Designing a nanobody against a Thalassotalea STAS/SEC14 domain-containing protein

This site asks a binder to satisfy several kinds of chemistry at once. A strand offers backbone hydrogen bonds, methionine and aromatic side chains offer nonpolar surface, and a helix presents acids and amides that need polar partners if they are buried. The target is a STAS/SEC14 domain-containing protein from an unclassified Thalassotalea, possibly a single domain of it. All structures and binding effects here are computational predictions, with no experimental measurement behind them.

Target sequence: MKYTMTFGMIHKVANNIVEIFLDENSVFNIETYKEYREFINQNFEKPYGVIINQVNKADFDNDVVTPIVKNEDVAGIASVTYWRENERVAKRFIKLAQDHRLPMRTFSAYQLGRMKARQWLELEILKQSENV

Starting nanobody: QVKLQESGGGLVQPGGSLRLSCASSVPVSSFNQHGWYRQAPGKQRELVAGIFKSGLAFYADSVKGRFTISRDDAKNTVFLQMNSLTTEDTAVYYCNASESEKRYTDHYWGQGTQVTVSS

Structure prediction before any mutation:
Amino acid sequence: MKYTMTFGMIHKVANNIVEIFLDENSVFNIETYKEYREFINQNFEKPYGVIINQVNKADFDNDVVTPIVKNEDVAGIASVTYWRENERVAKRFIKLAQDHRLPMRTFSAYQLGRMKARQWLELEILKQSENV
Amino acid sequence: QVKLQESGGGLVQPGGSLRLSCASSVPVSSFNQHGWYRQAPGKQRELVAGIFKSGLAFYADSVKGRFTISRDDAKNTVFLQMNSLTTEDTAVYYCNASESEKRYTDHYWGQGTQVTVSS
Repeated sequence: MKYTMTFGMIHKVANNIVEIFLDENSVFNIETYKEYREFINQNFEKPYGVIINQVNKADFDNDVVTPIVKNEDVAGIASVTYWRENERVAKRFIKLAQDHRLPMRTFSAYQLGRMKARQWLELEILKQSENV
Repeated sequence: QVKLQESGGGLVQPGGSLRLSCASSVPVSSFNQHGWYRQAPGKQRELVAGIFKSGLAFYADSVKGRFTISRDDAKNTVFLQMNSLTTEDTAVYYCNASESEKRYTDHYWGQGTQVTVSS
């Protein structure tokens, strides 16, 4: 099921897996993060996996990177990349995610990245549900 | 005890409009989200529009631009304006309210109102 937001589109892949598409040439910031969090809090099971689908040319405000990585309800973040510039955007998150013990990986869209991202997140969620 | 009651369903021709109402027995401001779900025969119930306590609304792609959710806190009522209806919109429409604490979300449901789009 797909839902239109002010920043782009949310695809509910499963009750505990969300895929996010940002609008072309947009910047995801604190205001749009609040909207995203309100939607997730009411409509998804926790902990949940996040797929950032980078098909569109978009960026993240520096002020939103830390809150995203520190979100305790997130089991893992998968970035699906299409372009070399997508990798640079993803790298801004990966080091901070490692520092905060948040599983995060990139997957190439041209190597079944969307399917692999979902499968990896399903496993990460299962592993974390076994830990109290 | 929370009770939600829908009204305004019925039979309408393609291209027509309907306005659904959901009366709440408690203040609508008590909930984090109100939503309208629909269920067609043989399909799963799906969320088509929602409105947060803040007043921000969101829509499923299939109804965006045609449906408008709103609420009137003074009347304890949530509305769904449905325009440009097609046969694909034929379903039972359910009012929903939800509230969350930590990792648990409680949902409250109305009994549903039938919307039939047919020529």

Numbering runs sequentially along each chain, without an antibody scheme, and every edit is to the binder. In the starting model, binder Y59 and D61 pair with the backbone of target T4 and K2, while CDR2 covers target Y3, E35, E38 and F39. CDR1 and CDR3 gather around target N41, Q42 and N43. Each candidate is built on the best design so far and compared with it.

Candidate 1. With Q33L, S54Y, S98Q and R103Q, the modelled interaction gets much weaker. In the starting design, binder Q33 hydrogen-bonds to target N43 and binder S98 to target Q42, while the other two positions are peripheral. Leucine cannot make the first bond, and glutamine may be too long for the second. The candidate has no reliable pose, and no single edit can be blamed.

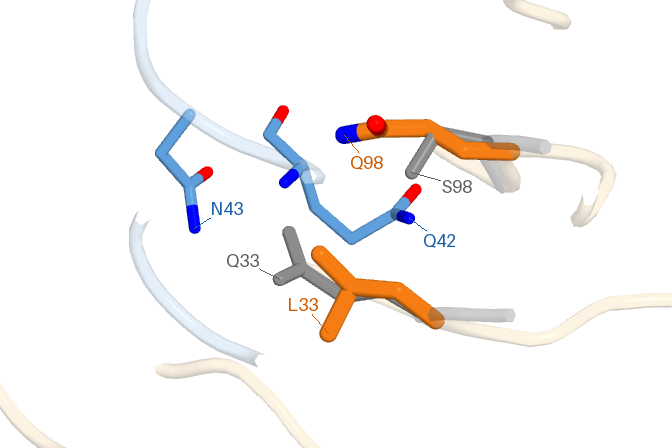
Q33L and S98Q are overlaid on the earlier pose near target Q42 and N43, with old side chains gray, new ones orange and target residues blue. Here and below, any dashes link polar atoms that lie close in one sampled model; only those that persist from model to model count as bonds in the text.

Candidate 2. The edits S54T, F58Y, S98G and S100E are computed to be strongly unfavorable. The binder loses the serine hydroxyls that bond to target Q42 and the N41 backbone. It also adds a hydroxyl to the F58 ring, which lies against target Y3 and F39. Any of these could matter, and the model finds no dependable placement.

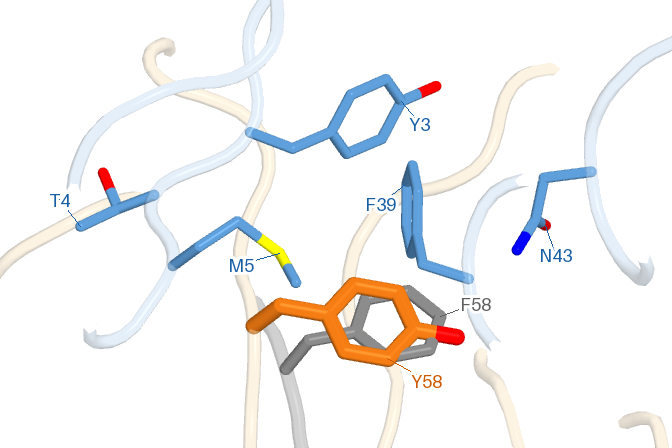
F58Y is shown with target Y3, M5 and F39.

Candidate 3. F58M alone is predicted to destabilize the complex severely. Methionine is still hydrophobic, but it replaces the flat, rigid ring that rests on target Y3 and F39 with a flexible chain. No convincing pose remains, which suggests that this patch needs a particular shape as well as nonpolar character.

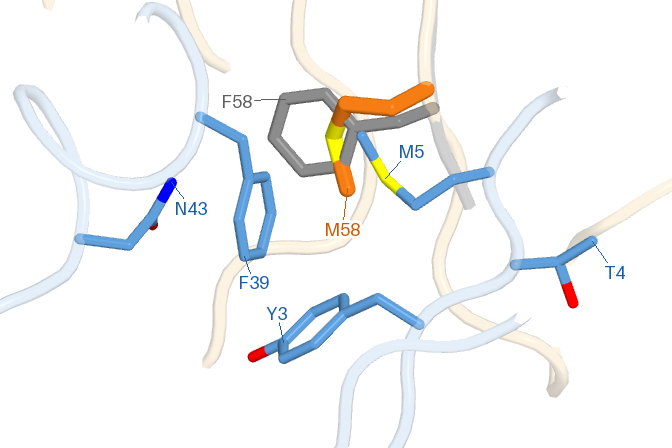
F58M is shown beside target Y3, M5 and F39.

Candidate 4. Together, A57T and E99N are expected to reduce affinity. Binder A57 has no lasting contact with the target, and E99 only brushes target Q42. The candidate's pose is uncertain, and such sparse contacts do not explain the loss.

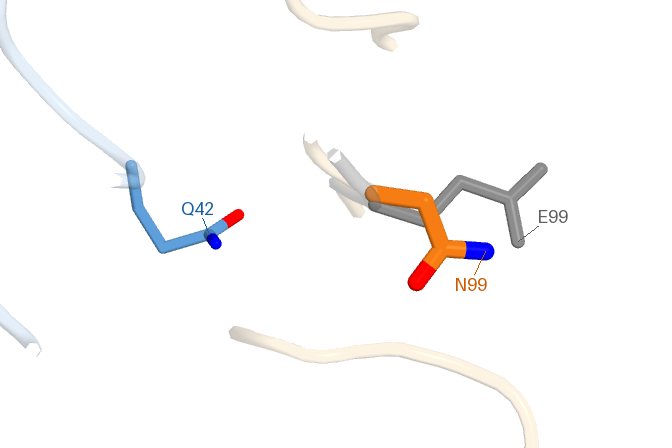
E99N is overlaid on the earlier pose beside target Q42.

Candidate 5. A design carrying N32G, S54R, S100G and R103M is expected to be a much weaker binder. The glycines remove the packing of binder N32 on target Q42 and the hydroxyl that binder S100 offers to target N41 and Q42. The other edits alter residues at the rim. Lost hydrogen bonding is a plausible cause, but the edits are not separated and the pose is unresolved.

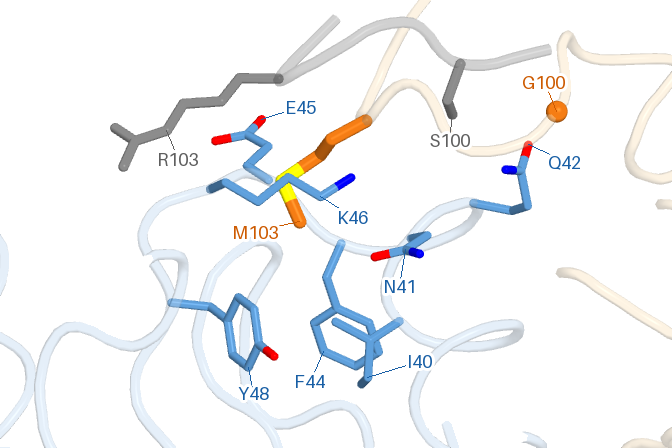
R103M and S100G are overlaid on the earlier pose near target N41, Q42 and K46.

Candidate 6. Q33H is computed to be highly unfavorable. Binder Q33 lies against target Q42 and hydrogen-bonds to target N43, whereas the histidine design cannot be placed with confidence. Histidine is polar too, but its ring probably cannot reproduce the reach and bonding geometry of the glutamine amide.

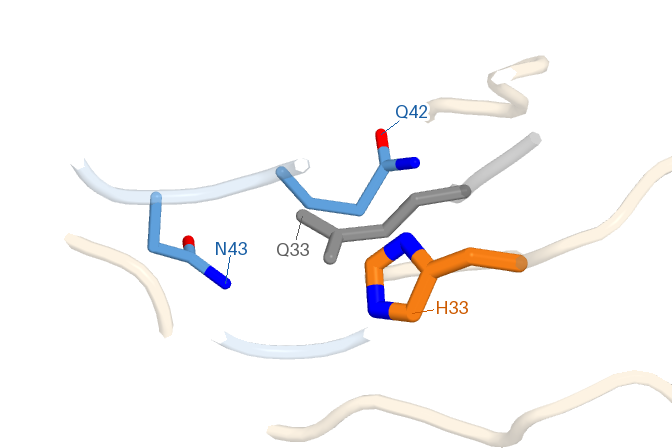
Q33H is shown with target Q42 and N43.

Candidate 7. With F52L and T105I, the modelled interaction gets stronger. Binder L52 keeps the phenylalanine's contacts with target E38 and F39 and also reaches target Q42. Binder I105 trades threonine's bond to the target N41 backbone for packing on Q42. Binder K53 and S54 gain hydrogen bonds to target E38, while binder L47 and D61 lose their bonds to the backbone of target Y3 and T4, respectively. The smaller leucine may let CDR2 settle closer to the helix, though neither edit is tested alone. Both are carried forward.

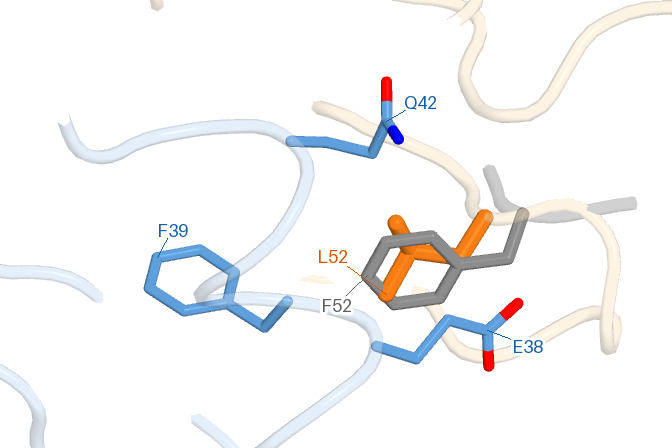
F52L is shown among target E38, F39 and Q42.

Candidate 8. Combining N32Y, S54Y, Y59L and R103L is expected to reduce affinity sharply. Binder S54 now bonds to target E38, and binder N32 rests on target Q42, so tyrosines could crowd both places. Binder Y59 pairs with target T4 through its backbone, which leucine could in principle preserve, and R103 only skirts target K46 and P47. Without a trustworthy pose, the cause stays open.

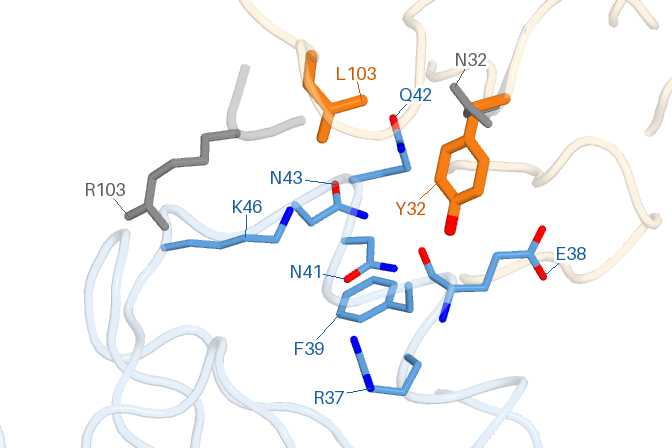
N32Y and R103L are overlaid on the earlier pose near target E38, Q42 and K46.

Candidate 9. K53R, S98G, K102Y and I105V are predicted to destabilize the complex greatly. Glycine removes the bond from binder S98 to target Q42, and valine shortens the I105 side chain that leans on the same residue. Binder K53 meets target E38 through a backbone bond, and K102 grazes target K46. Thinner coverage of Q42 may be responsible, but no clear pose is available to confirm it.

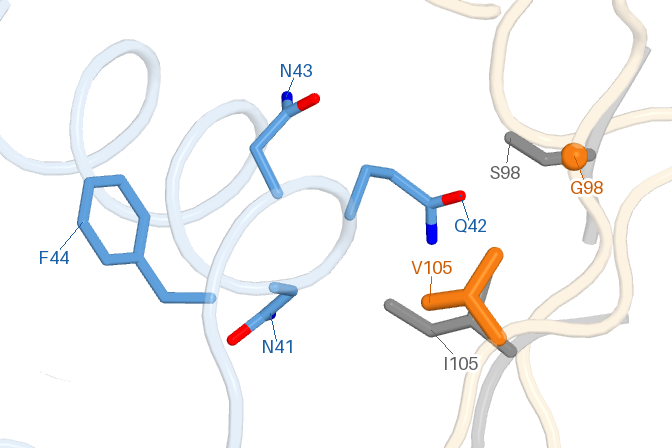
I105V and S98G are shown with target N41, Q42 and N43.

Candidate 10. A57Y leaves the modelled interaction essentially unchanged. Neither alanine nor tyrosine makes a steady contact with the target, so the added ring appears to have nothing to engage. The best design so far keeps its alanine.

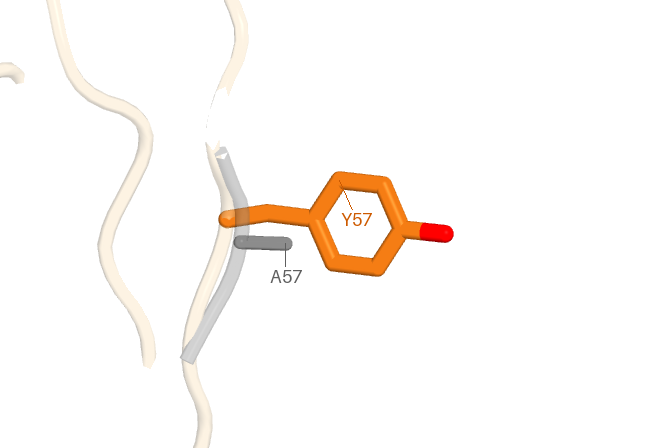
A57Y is shown with no target residue near enough to draw.

Candidate 11. L56G is expected to enhance affinity. Leucine packs on target M5, T6 and E35, whereas glycine only grazes E35. Binder L52 shifts its packing from target Q42 to E35, and the bonds from binder K53 to target E38 and from binder D61 to target T4 disappear. Since contacts are mostly lost, the benefit may come from relieving crowding or freeing the CDR2 turn. The glycine is kept.

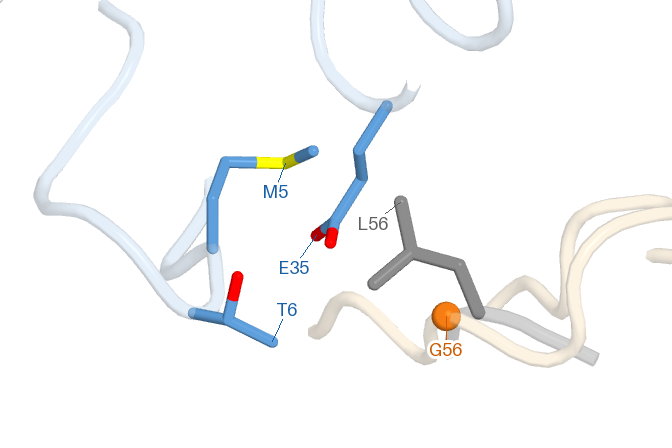
L56G is shown beside target M5, T6 and E35.

Candidate 12. With F58V, the design is expected to be a far weaker binder. Valine touches the same target residues as phenylalanine, namely Y3, M5 and F39, and binder L47 now also reaches F39. The small branched side chain probably fills this space less well. As with methionine, being hydrophobic does not seem to be enough.

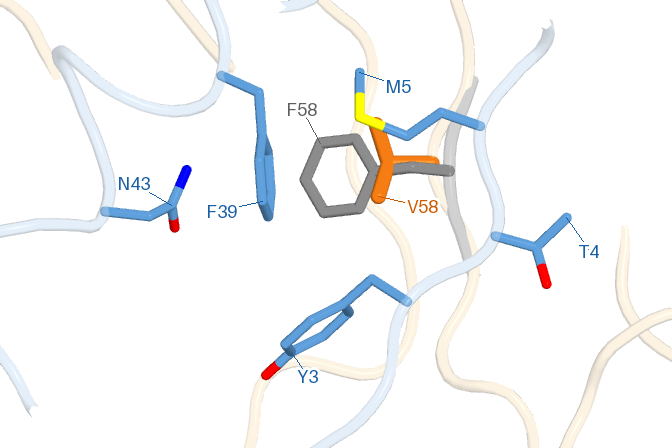
F58V is shown with target Y3, M5 and F39.

Candidate 13. D106Y is computed to be favorable. Neither residue holds a steady contact with the target, and binder D61 stops packing on target K2, so the contacts do not account for the gain. An indirect effect on CDR3 shape or charge is possible. Y106 joins the best design so far.

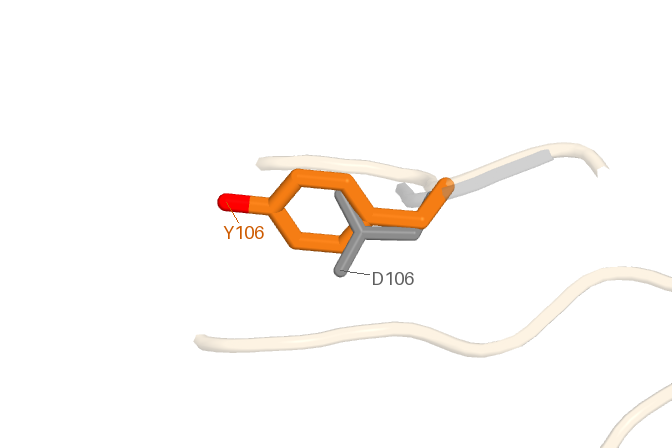
D106Y is shown with no target residue within drawing range.

Candidate 14. The set N32G, H34N, E99N and H107R is predicted to stabilize the complex. Binder R107 hydrogen-bonds to the backbone of target Q42, where histidine had no steady contact, and binder S100 gains packing on target N41. Binder G32 gives up most of its contact with Q42, N99 remains marginal, and N34 stays off the target. Arginine's long reach is an appealing explanation, but it is not isolated. All four edits are retained, including N32G and E99N, which earlier appeared in unfavorable combinations.

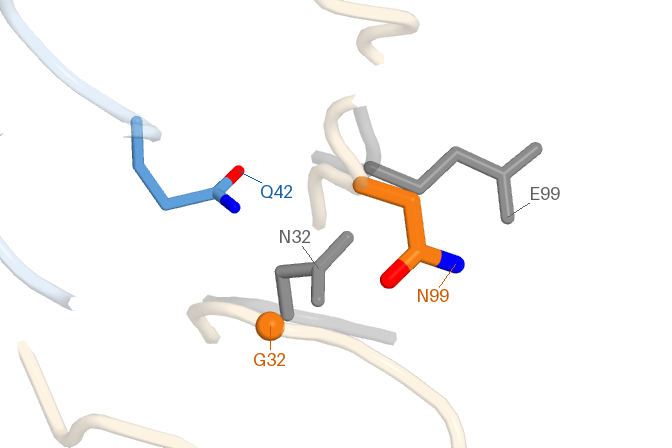
N32G and E99N are shown near target Q42.

Candidate 15. With G32R, G56Y, F58Y and S100L, the modelled interaction gets far weaker. Large side chains replace the binder glycines beside target Q42 and E35. Leucine removes the S100 bond to Q42, and tyrosine adds a hydroxyl at the patch of target Y3, M5 and F39. Crowding and lost bonding are both plausible, but the model settles on no pose.

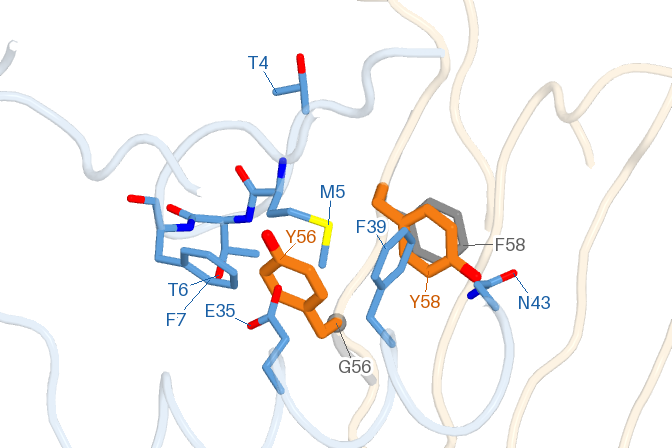
F58Y and G56Y are overlaid on the earlier pose near target M5, T6, E35 and F39.

The best design overall is candidate 14, which carries N32G, H34N, F52L, L56G, E99N, T105I, D106Y and H107R. It is expected to be a much stronger binder than the start, and its interface is predicted with confidence.

Final nanobody: QVKLQESGGGLVQPGGSLRLSCASSVPVSSFGQNGWYRQAPGKQRELVAGILKSGGAFYADSVKGRFTISRDDAKNTVFLQMNSLTTEDTAVYYCNASNSEKRYIYRYWGQGTQVTVSS

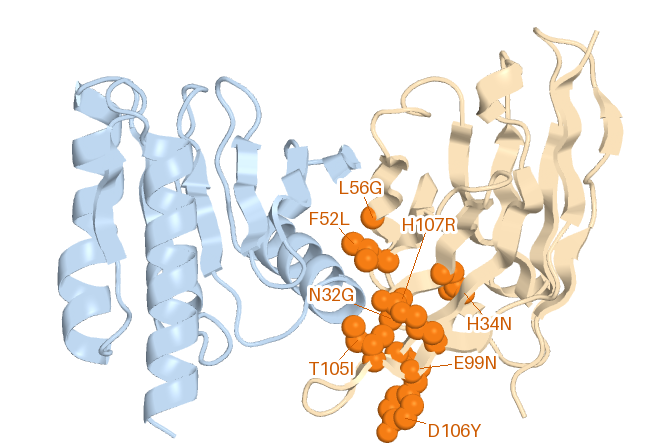
The final complex is shown with the target pale blue, the binder pale orange and side chains that differ from the start as orange spheres.

Against this target, the predictions favor phenylalanine at binder position 58, covering target Y3, M5 and F39, next to backbone pairing of binder Y59 and D61 with target T4 and K2. Along the helix, they favor binder L52 against target E35, E38 and F39, a small hydroxyl at binder 54 for target E38, and glycine at binder 56. Target Q42 is the polar hub, held by hydrogen bonds from binder S98, S100 and R107 and by packing from I105 and Q33, whose amide also bonds to target N43. At the rim of the final model, binder R103 forms a salt bridge with target D73.

The clearest edits to avoid are methionine or valine at binder 58 and histidine at 33. Replacing the serines at 54, 98 or 100, or adding bulk at 32, also looks unfavorable in the predictions, though that evidence comes only from combined edits.